Interviewer: How does a binder grip a largely helical surface where hydrophobic side chains lie among acidic and basic ones? It must cover the nonpolar patches without burying a charge unpaired. That is the problem posed by this bacterial DUF433 domain-containing protein.

The target sequence is: MSALVTVHIHLDNAGVAWIDDSNIKVIEVVLDKLAHGWNPEEIHAQHPQLSLAQIHAALSYYYDHQLDIDRAIEQELREVERMKPAVTQSALRKRLRATGQLP

The starting nanobody is: QVQLVESGGGLVQAGGSLRLSCAASGSNLYIFYAGWYRQAPGKQRELVAAILLKYEIEYADSVKGRFTLSRDNAKNTVYLQMNSLKPEDTAVYYCNVVAGGSYWGQGTQVTVSS

Backbone model:
């Protein structure tokens, strides 16, 4: 028998990825990394209820699903830009453009 | 869907303080962006304060130093602490939240008497 074990990460009925029973979503950890450039220990300081193992699991999940998660983030940023065009100059958009994830 | 519950408006004398709250409910939400906007009679709606993610906070020049925006991620709630209120702050204040779509509150009246 061959099985993939997804430690610490589960999906709810809507397909949203959660970190164990922590009430913290994978995307929150991903945004800490992408928006601020934080490493796992810096992320841990922002979420002291999460273990480093849980944080690394969230980041691992992100890289396995990177296209879908990046697309979801882009969609959220587009919604903000409709309401506030000045957000196009945000640190997040600039970082994503520098990495080639957005135009 | 996301539902927004705004509270904290009312009547206050100049120099006073109010704290607005905007609670977003929904089991699958993460507030990507939240903003407070205001609209006085006969005026265009204007941005007062906004936060992108956890840390990119912006204030209108007219409120900088007097208003403080904060968020409580555990409660999916965004706050606007309004200090040193002036009659020109009188308006209907609206909460806007982006969390898997853009949502607006119904608005809460803030009236500052001289």
């Amino acid at each position: 028998m061959s099985a993939l074990v997804t430690v610490h990460i589960h999906l709810d009925n809507a397909g949203v990825a959660w970190i164990d029973d922590s009430n913290i979503k994978v995307i929150e950890v991903v945004l800490d990394k992408l928006a601020h450039g934080w490493n796992p220990e810096e992320i841990h300081a922002q979420h002291p209820q999460l273990s480093l193992a849980q944080i690394h699991a969230a980041l691992s999940y992100y890289y396995d699903h990177q296209l879908d998660i990046d697309r979801a983030i882009e969609q959220e940023l587009r919604e903000v830009e409709r309401m506030k065009p000045a957000v196009t100059q945000s640190a997040l958009r600039k970082r994503l453009r520098a990495t080639g994830q957005l135009p | 869907q996301v539902q927004l519950v705004e509270s904290g408006g009312g009547l206050v004398q100049a120099g006073g303080s109010l704290r607005l709250s905007c609670a977003a409910s929904g089991s699958n939400l993460y507030i990507f962006y939240a903003g407070w906007y205001r609209q006085a009679p006969g005026k265009q709606r204007e941005l007062v304060a906004a936060i992108l993610l956890k840390y990119e906070i912006e204030y209108a020049d007219s409120v900088k130093g007097r208003f403080t925006l904060s968020r409580d991620n555990a409660k999916n709630t965004v706050y606007l602490q309004m200090n040193s209120l002036k009659p020109e702050d009188t308006a209907v204040y609206y909460c806007n939240v982006v969390a898997g779509g853009s949502y607006w509150g119904q608005g809460t009246q803030v009236t500052v008497s001289s």

Designer: All the structures here are models, and every effect on binding is an estimate that no experiment has tested. Numbering runs sequentially along each chain, with no antibody scheme. The nanobody's three loops, CDR1 to CDR3, meet the target with some help from the framework. Each step is compared with the reference, the best design so far.

Interviewer: What comes of L29->I in CDR1 together with K54->P in CDR2?

Designer: The pair is computed to be unfavorable. In the reference, the backbone of binder L29 hydrogen-bonds to target K25, while binder K54 forms a salt bridge with target D32 and a hydrogen bond to H47. The variant has no reliable placement on the target. Proline cannot make lysine's polar contacts, a plausible cause, but the two replacements aren't separated.

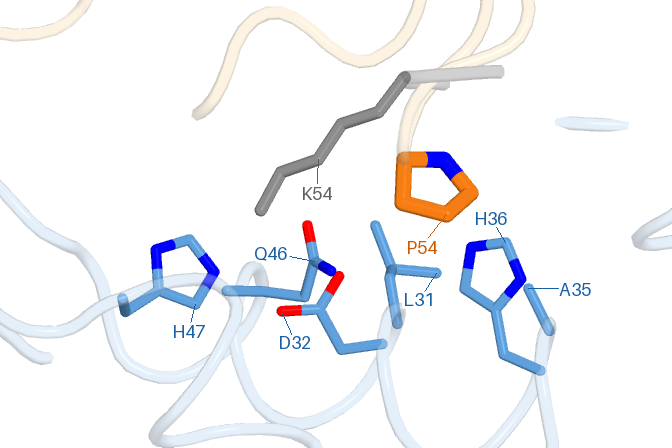
K54->P near target D32 and H47, with the old side chain gray, the new one orange and target residues blue. In every panel, a dashed line is a polar contact in that particular model; the text goes by what most predictions agree on, which may be fewer bonds.

Interviewer: And L52->D, in CDR2?

Designer: That is computed to be unfavorable too. The leucine only grazes target V87 and S90, whereas aspartate forms a salt bridge with target K84. But the pose shifts. Despite new contacts with target A35, E79 and M83, binder F32 loses target I73, L77 and V80. The ion pair apparently doesn't repay the lost hydrophobic packing.

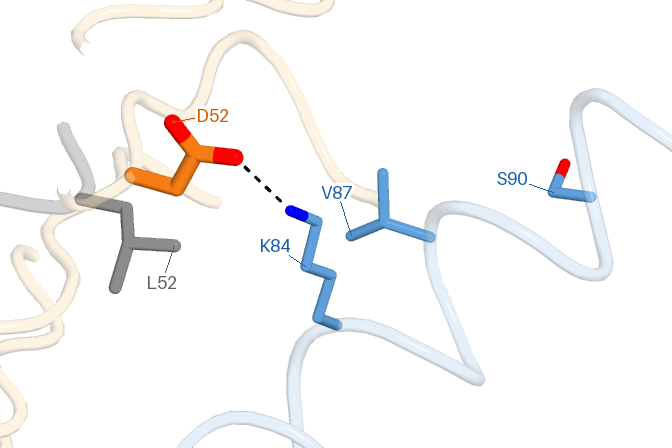
L52->D with target K84, V87 and S90.

Interviewer: What does F32->A do in CDR1?

Designer: It is computed to be unfavorable. The phenylalanine lies against target L31, I73, E76, L77, V80 and L92, a mostly nonpolar set of helical residues. With alanine, no dependable complex emerges. A methyl group presumably leaves too much of that space empty.

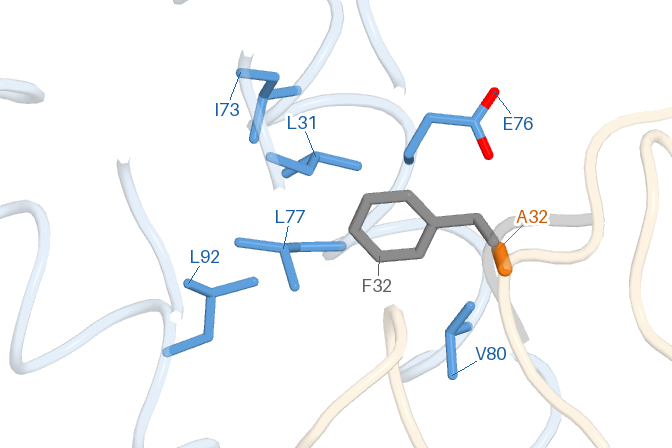
F32->A among target L31, I73, E76, L77, V80 and L92.

Interviewer: How about Y55->A in CDR2?

Designer: The computed effect is about neutral, so the starting design remains the reference. Tyrosine rests on target H36, which alanine hardly reaches, and binder F32 loses its contact with target I73. The ring at 55 seems to contribute little.

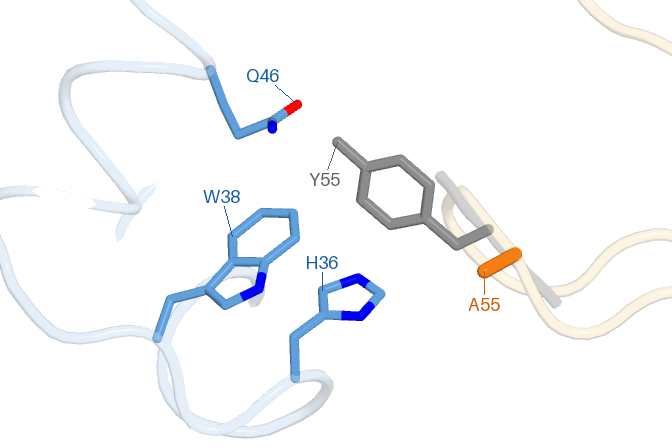
Y55->A beside target H36 and W38.

Interviewer: What about L29->Q with Y55->K?

Designer: Together they are computed to be strongly favorable, and this becomes the reference. Binder Q29 only brushes target V16 and K25, giving up the backbone hydrogen bond. Binder K55 lies against target W38 as well as H36, and lysine's long, charge-tipped chain can suit aromatic neighbors.

Other contacts rearrange. Binder N28 moves from target V16 to W18, binder L53 gains target L92, and binder F32 gains target I27 while losing L77 and V80. Neither replacement can be credited alone, and these exchanges don't clearly explain so large a gain.

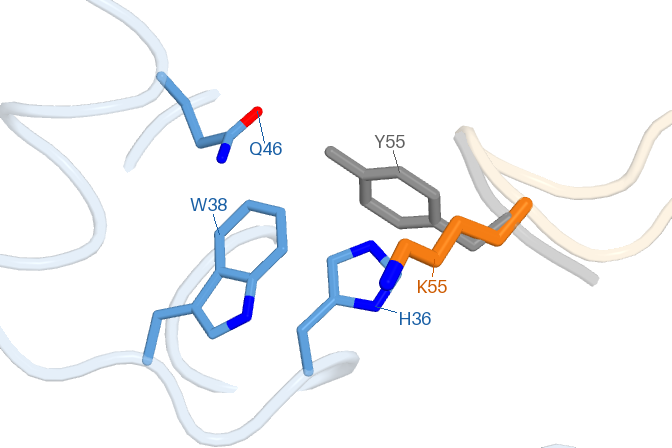
Y55->K with target H36 and W38.

Interviewer: From there, how do Q29->G and E56->D fare?

Designer: The computed result is unfavorable. Glycine keeps only a faint touch on target K25. In CDR2, binder E56 rests against target S90, which the shorter aspartate scarcely meets, and binder V98 loses target E76. Shorter reach or a more flexible CDR1 could be responsible.

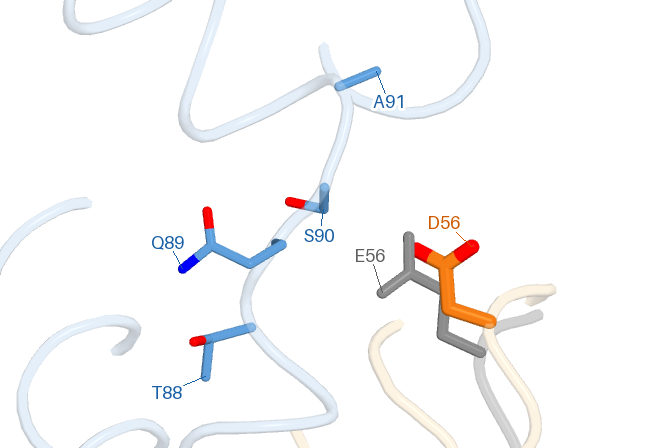
E56->D near target S90 and A91.

Interviewer: Take A50->R, K54->H and E58->Y in CDR2, plus S102->W in CDR3.

Designer: This set is computed to be strongly unfavorable. In the reference, binder K54 pairs with both E28 and D32 of the target, and binder E58 with target K84. Binder A50 just reaches K84, and binder S102 touches target E79. The variant finds no convincing pose. It removes charged partners, adds bulk and may put arginine near a lysine, so several causes are possible.

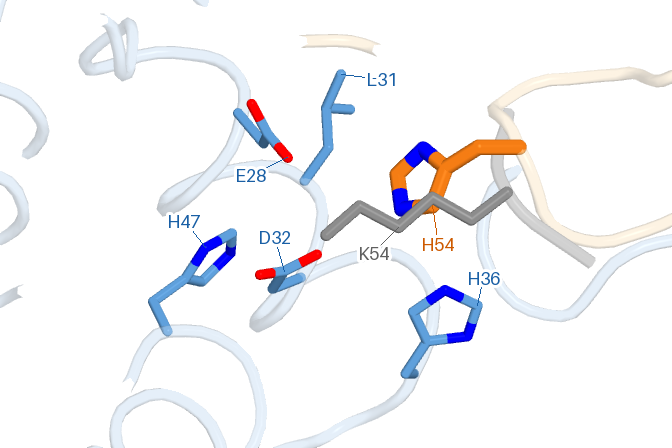
K54->H, laid onto the earlier design's pose, with target E28, D32 and H47.

Interviewer: What happens with Y33->E in CDR1?

Designer: On its own, it is computed to be highly unfavorable. Tyrosine covers target V80 and K84, and with glutamate the model cannot settle on a complex. An acid next to lysine may look attractive, but I infer that this spot needs the ring's broad surface.

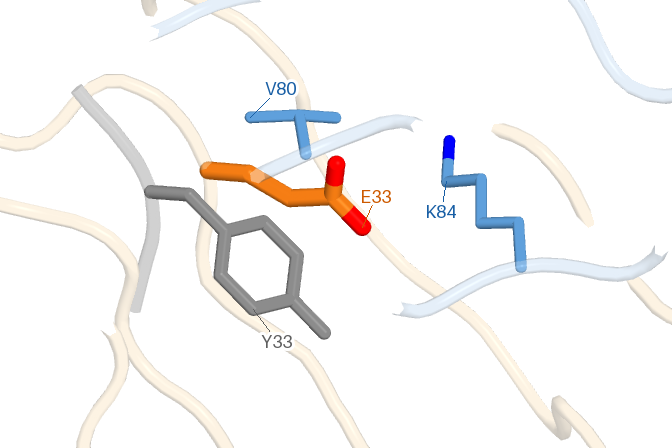
Y33->E with target V80 and K84.

Interviewer: And F32->V combined with Y33->H?

Designer: Here the computed effect is severely unfavorable. Binder F32 contacts target I27, L31, I73 and E76, and binder Y33 contacts target V80 and K84. After the change, the placement is uncertain. Valine stays hydrophobic and histidine stays aromatic, but both are smaller, which suggests size matters at one or both positions.

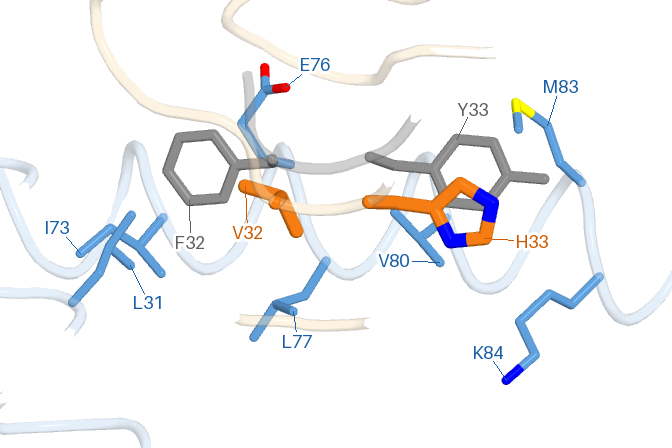
F32->V and Y33->H with target L31, I73, E76, V80 and K84.

Interviewer: What is the result of L52->Y, K54->H, E56->Q and E58->Y, all in CDR2?

Designer: The combination is computed to be unfavorable. Position 52 trades contact with target V80 for packing on V87 and a hydrogen bond to its backbone. Binder H54 touches target L31 and hydrogen-bonds to D32, but lysine's salt bridges and its bond to target H47 are gone. Binder Q56 and Y58 hold no lasting contact, forfeiting target S90 and the salt bridge to K84. Target K25 switches its hydrogen bonding from binder N28 to framework N73 and N76. The lost ion pairs may outweigh the gains, and the tyrosine at 52 can't be judged separately.

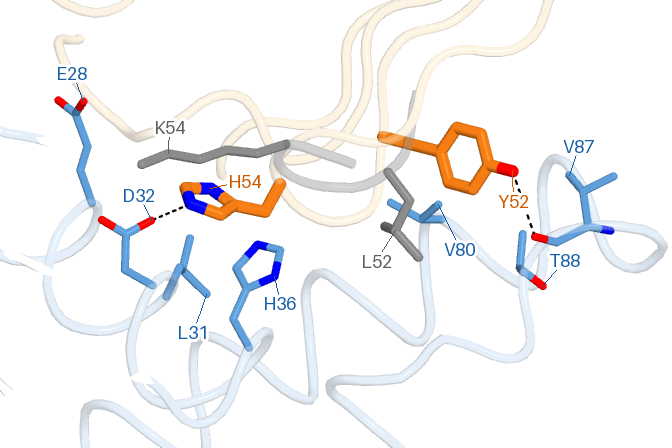
K54->H and L52->Y with target E28, L31, D32, V80 and V87.

Interviewer: In CDR3, what do V98->P and S102->G do?

Designer: They are computed to be very unfavorable. Binder V98 sits against target E76, E79 and V80 along one helix, with binder S102 also on E79. The variant yields no trustworthy pose. Proline restricts the backbone and glycine loosens it, so either might disturb the loop's fit.

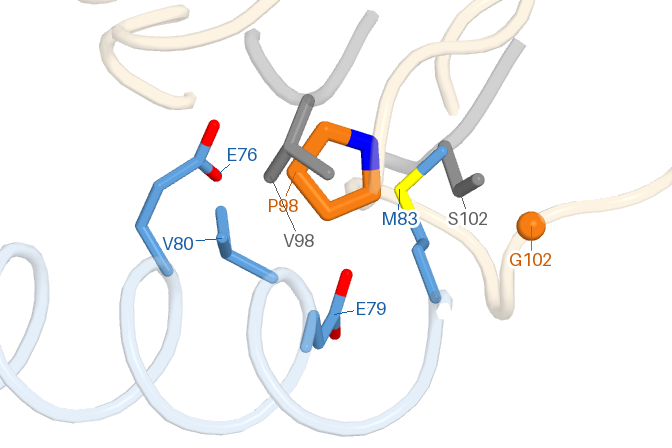
V98->P and S102->G with target E76, E79, V80 and M83.

Interviewer: How does L52->F compare?

Designer: It is computed to be favorable and is carried forward. Leucine contacts target V80, whereas phenylalanine spans L77, V80 and V87. A larger nonpolar side chain seems to fill this patch better, without the charge that aspartate brings. The gain comes even though binder E56 loses target S90 and binder V98 loses target E76.

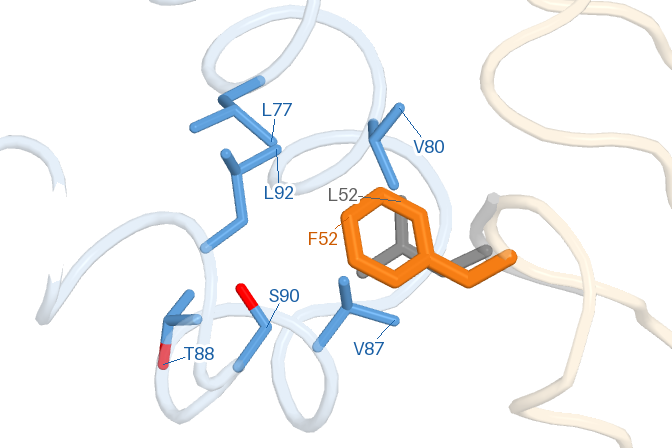
L52->F with target L77, V80 and V87.

Interviewer: What about F32->D with Y33->L?

Designer: The computed outcome is strongly unfavorable. In the reference, the two rings cover target I27, L31, I73 and E76 on one side and V80, M83 and K84 on the other. Without them, no credible arrangement appears. Aspartate would put a charge among nonpolar residues and near target E76, while leucine offers less surface than tyrosine. Either could contribute.

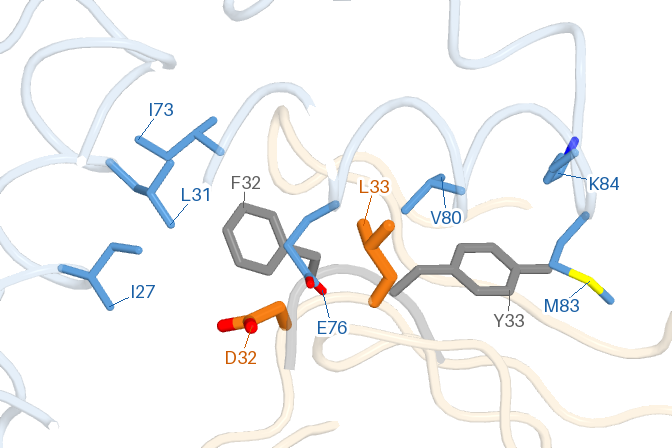
F32->D and Y33->L, laid onto the earlier design's pose, with target L31, I73, E76, V80 and K84.

Interviewer: And F32->Y?

Designer: This replacement is computed to be favorable, giving a new reference. Tyrosine keeps target L31, I73 and E76, though not I27. Binder V98 regains target E76, and framework L47 loses target K84. Keeping the ring probably preserves the packing, but the contacts don't explain the improvement, and no hydrogen bond from the hydroxyl is evident.

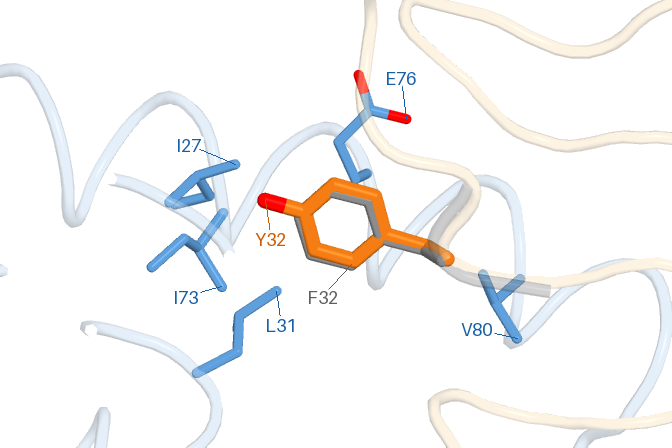
F32->Y with target I27, L31, I73 and E76.

Interviewer: With that tyrosine in place, what does F52->L do?

Designer: Restoring leucine is computed to be unfavorable, so phenylalanine stays. Leucine touches target V80 and Q89 but gives up L77 and V87. The same preference in two backgrounds supports the idea that the ring's wider hydrophobic coverage matters.

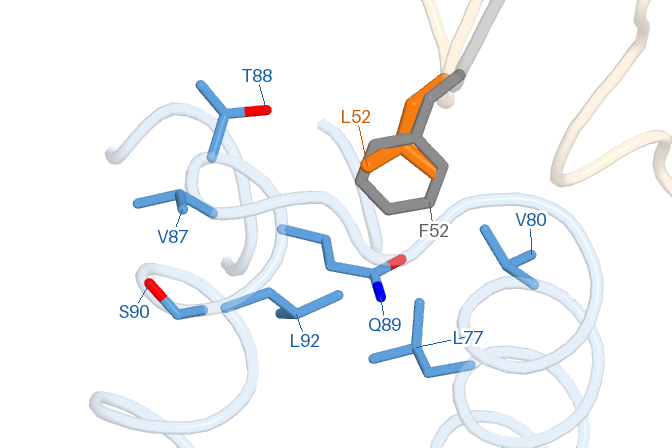
F52->L with target L77, V80, V87 and Q89.

Interviewer: How do Q29->D, Y30->F, K55->L and S102->N turn out?

Designer: As a group they are computed to be favorable, and all are kept. Binder D29 skims target V16 and K25, as glutamine does, and binder F30 retains tyrosine's contacts with target I27, E28 and L31. Binder L55 has a lighter hold on target H36 than lysine. Binder N102 packs against target E79 and hydrogen-bonds to it, where serine hardly reaches. Meanwhile binder K54 loses target E28. The new hydrogen bond is a plausible contributor, but nothing isolates it.

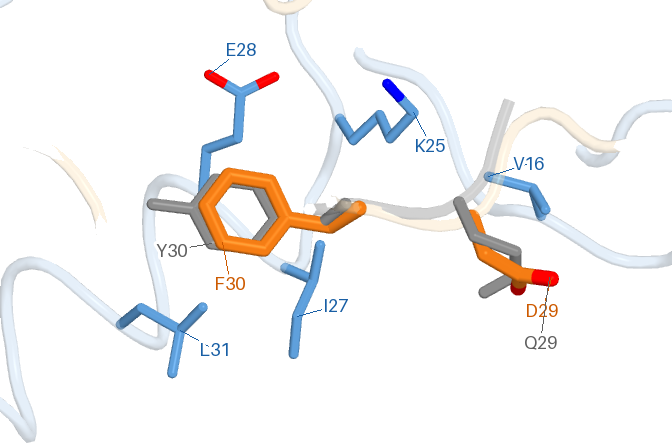
Y30->F and Q29->D with target V16, K25, I27, E28 and L31.

Interviewer: Which design is best overall?

Designer: The one that step produces: QVQLVESGGGLVQAGGSLRLSCAASGSNDFIYYAGWYRQAPGKQRELVAAIFLKLEIEYADSVKGRFTLSRDNAKNTVYLQMNSLKPEDTAVYYCNVVAGGNYWGQGTQVTVSS

It differs from the start by L29->D, Y30->F, F32->Y, L52->F, Y55->L and S102->N. Its interface is modeled with confidence, and its predicted binding is much more favorable than the starting design's.

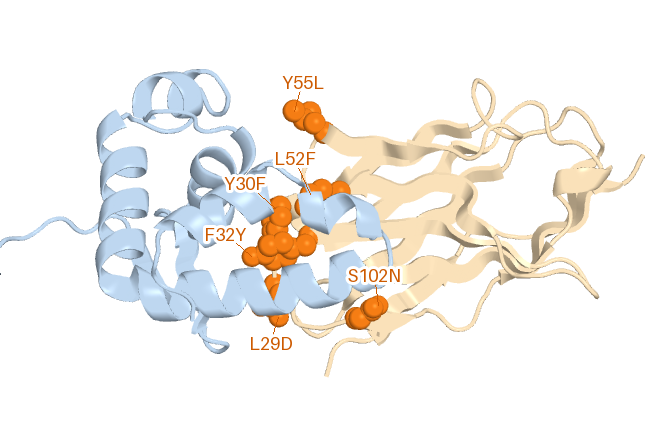
The whole final complex, with the target pale blue, the binder pale orange and side chains that differ from the start as orange spheres.

Interviewer: So what does this target want from a binder?

Designer: The predictions favor an aromatic core. That means a large ring at binder 32, preferably tyrosine, against target L31, I73 and E76, tyrosine at 33 over target V80, M83 and K84, and phenylalanine at 52 across target L77, V80 and V87. Binder F30 extends this packing to target I27 and E28.

Around the core, the favored design pairs binder K54 with target D32 and H47, and binder E58 with target K84. It also sets binder V98 and N102 against the helix bearing target E76 and E79. Support for these is less direct, because they change only alongside other residues. Positions 29 and 55 appear more tolerant.

The predictions argue against shrinking the rings at 32 and 33, putting acids at 33 or 52, or trading hydrophobic coverage for a single salt bridge.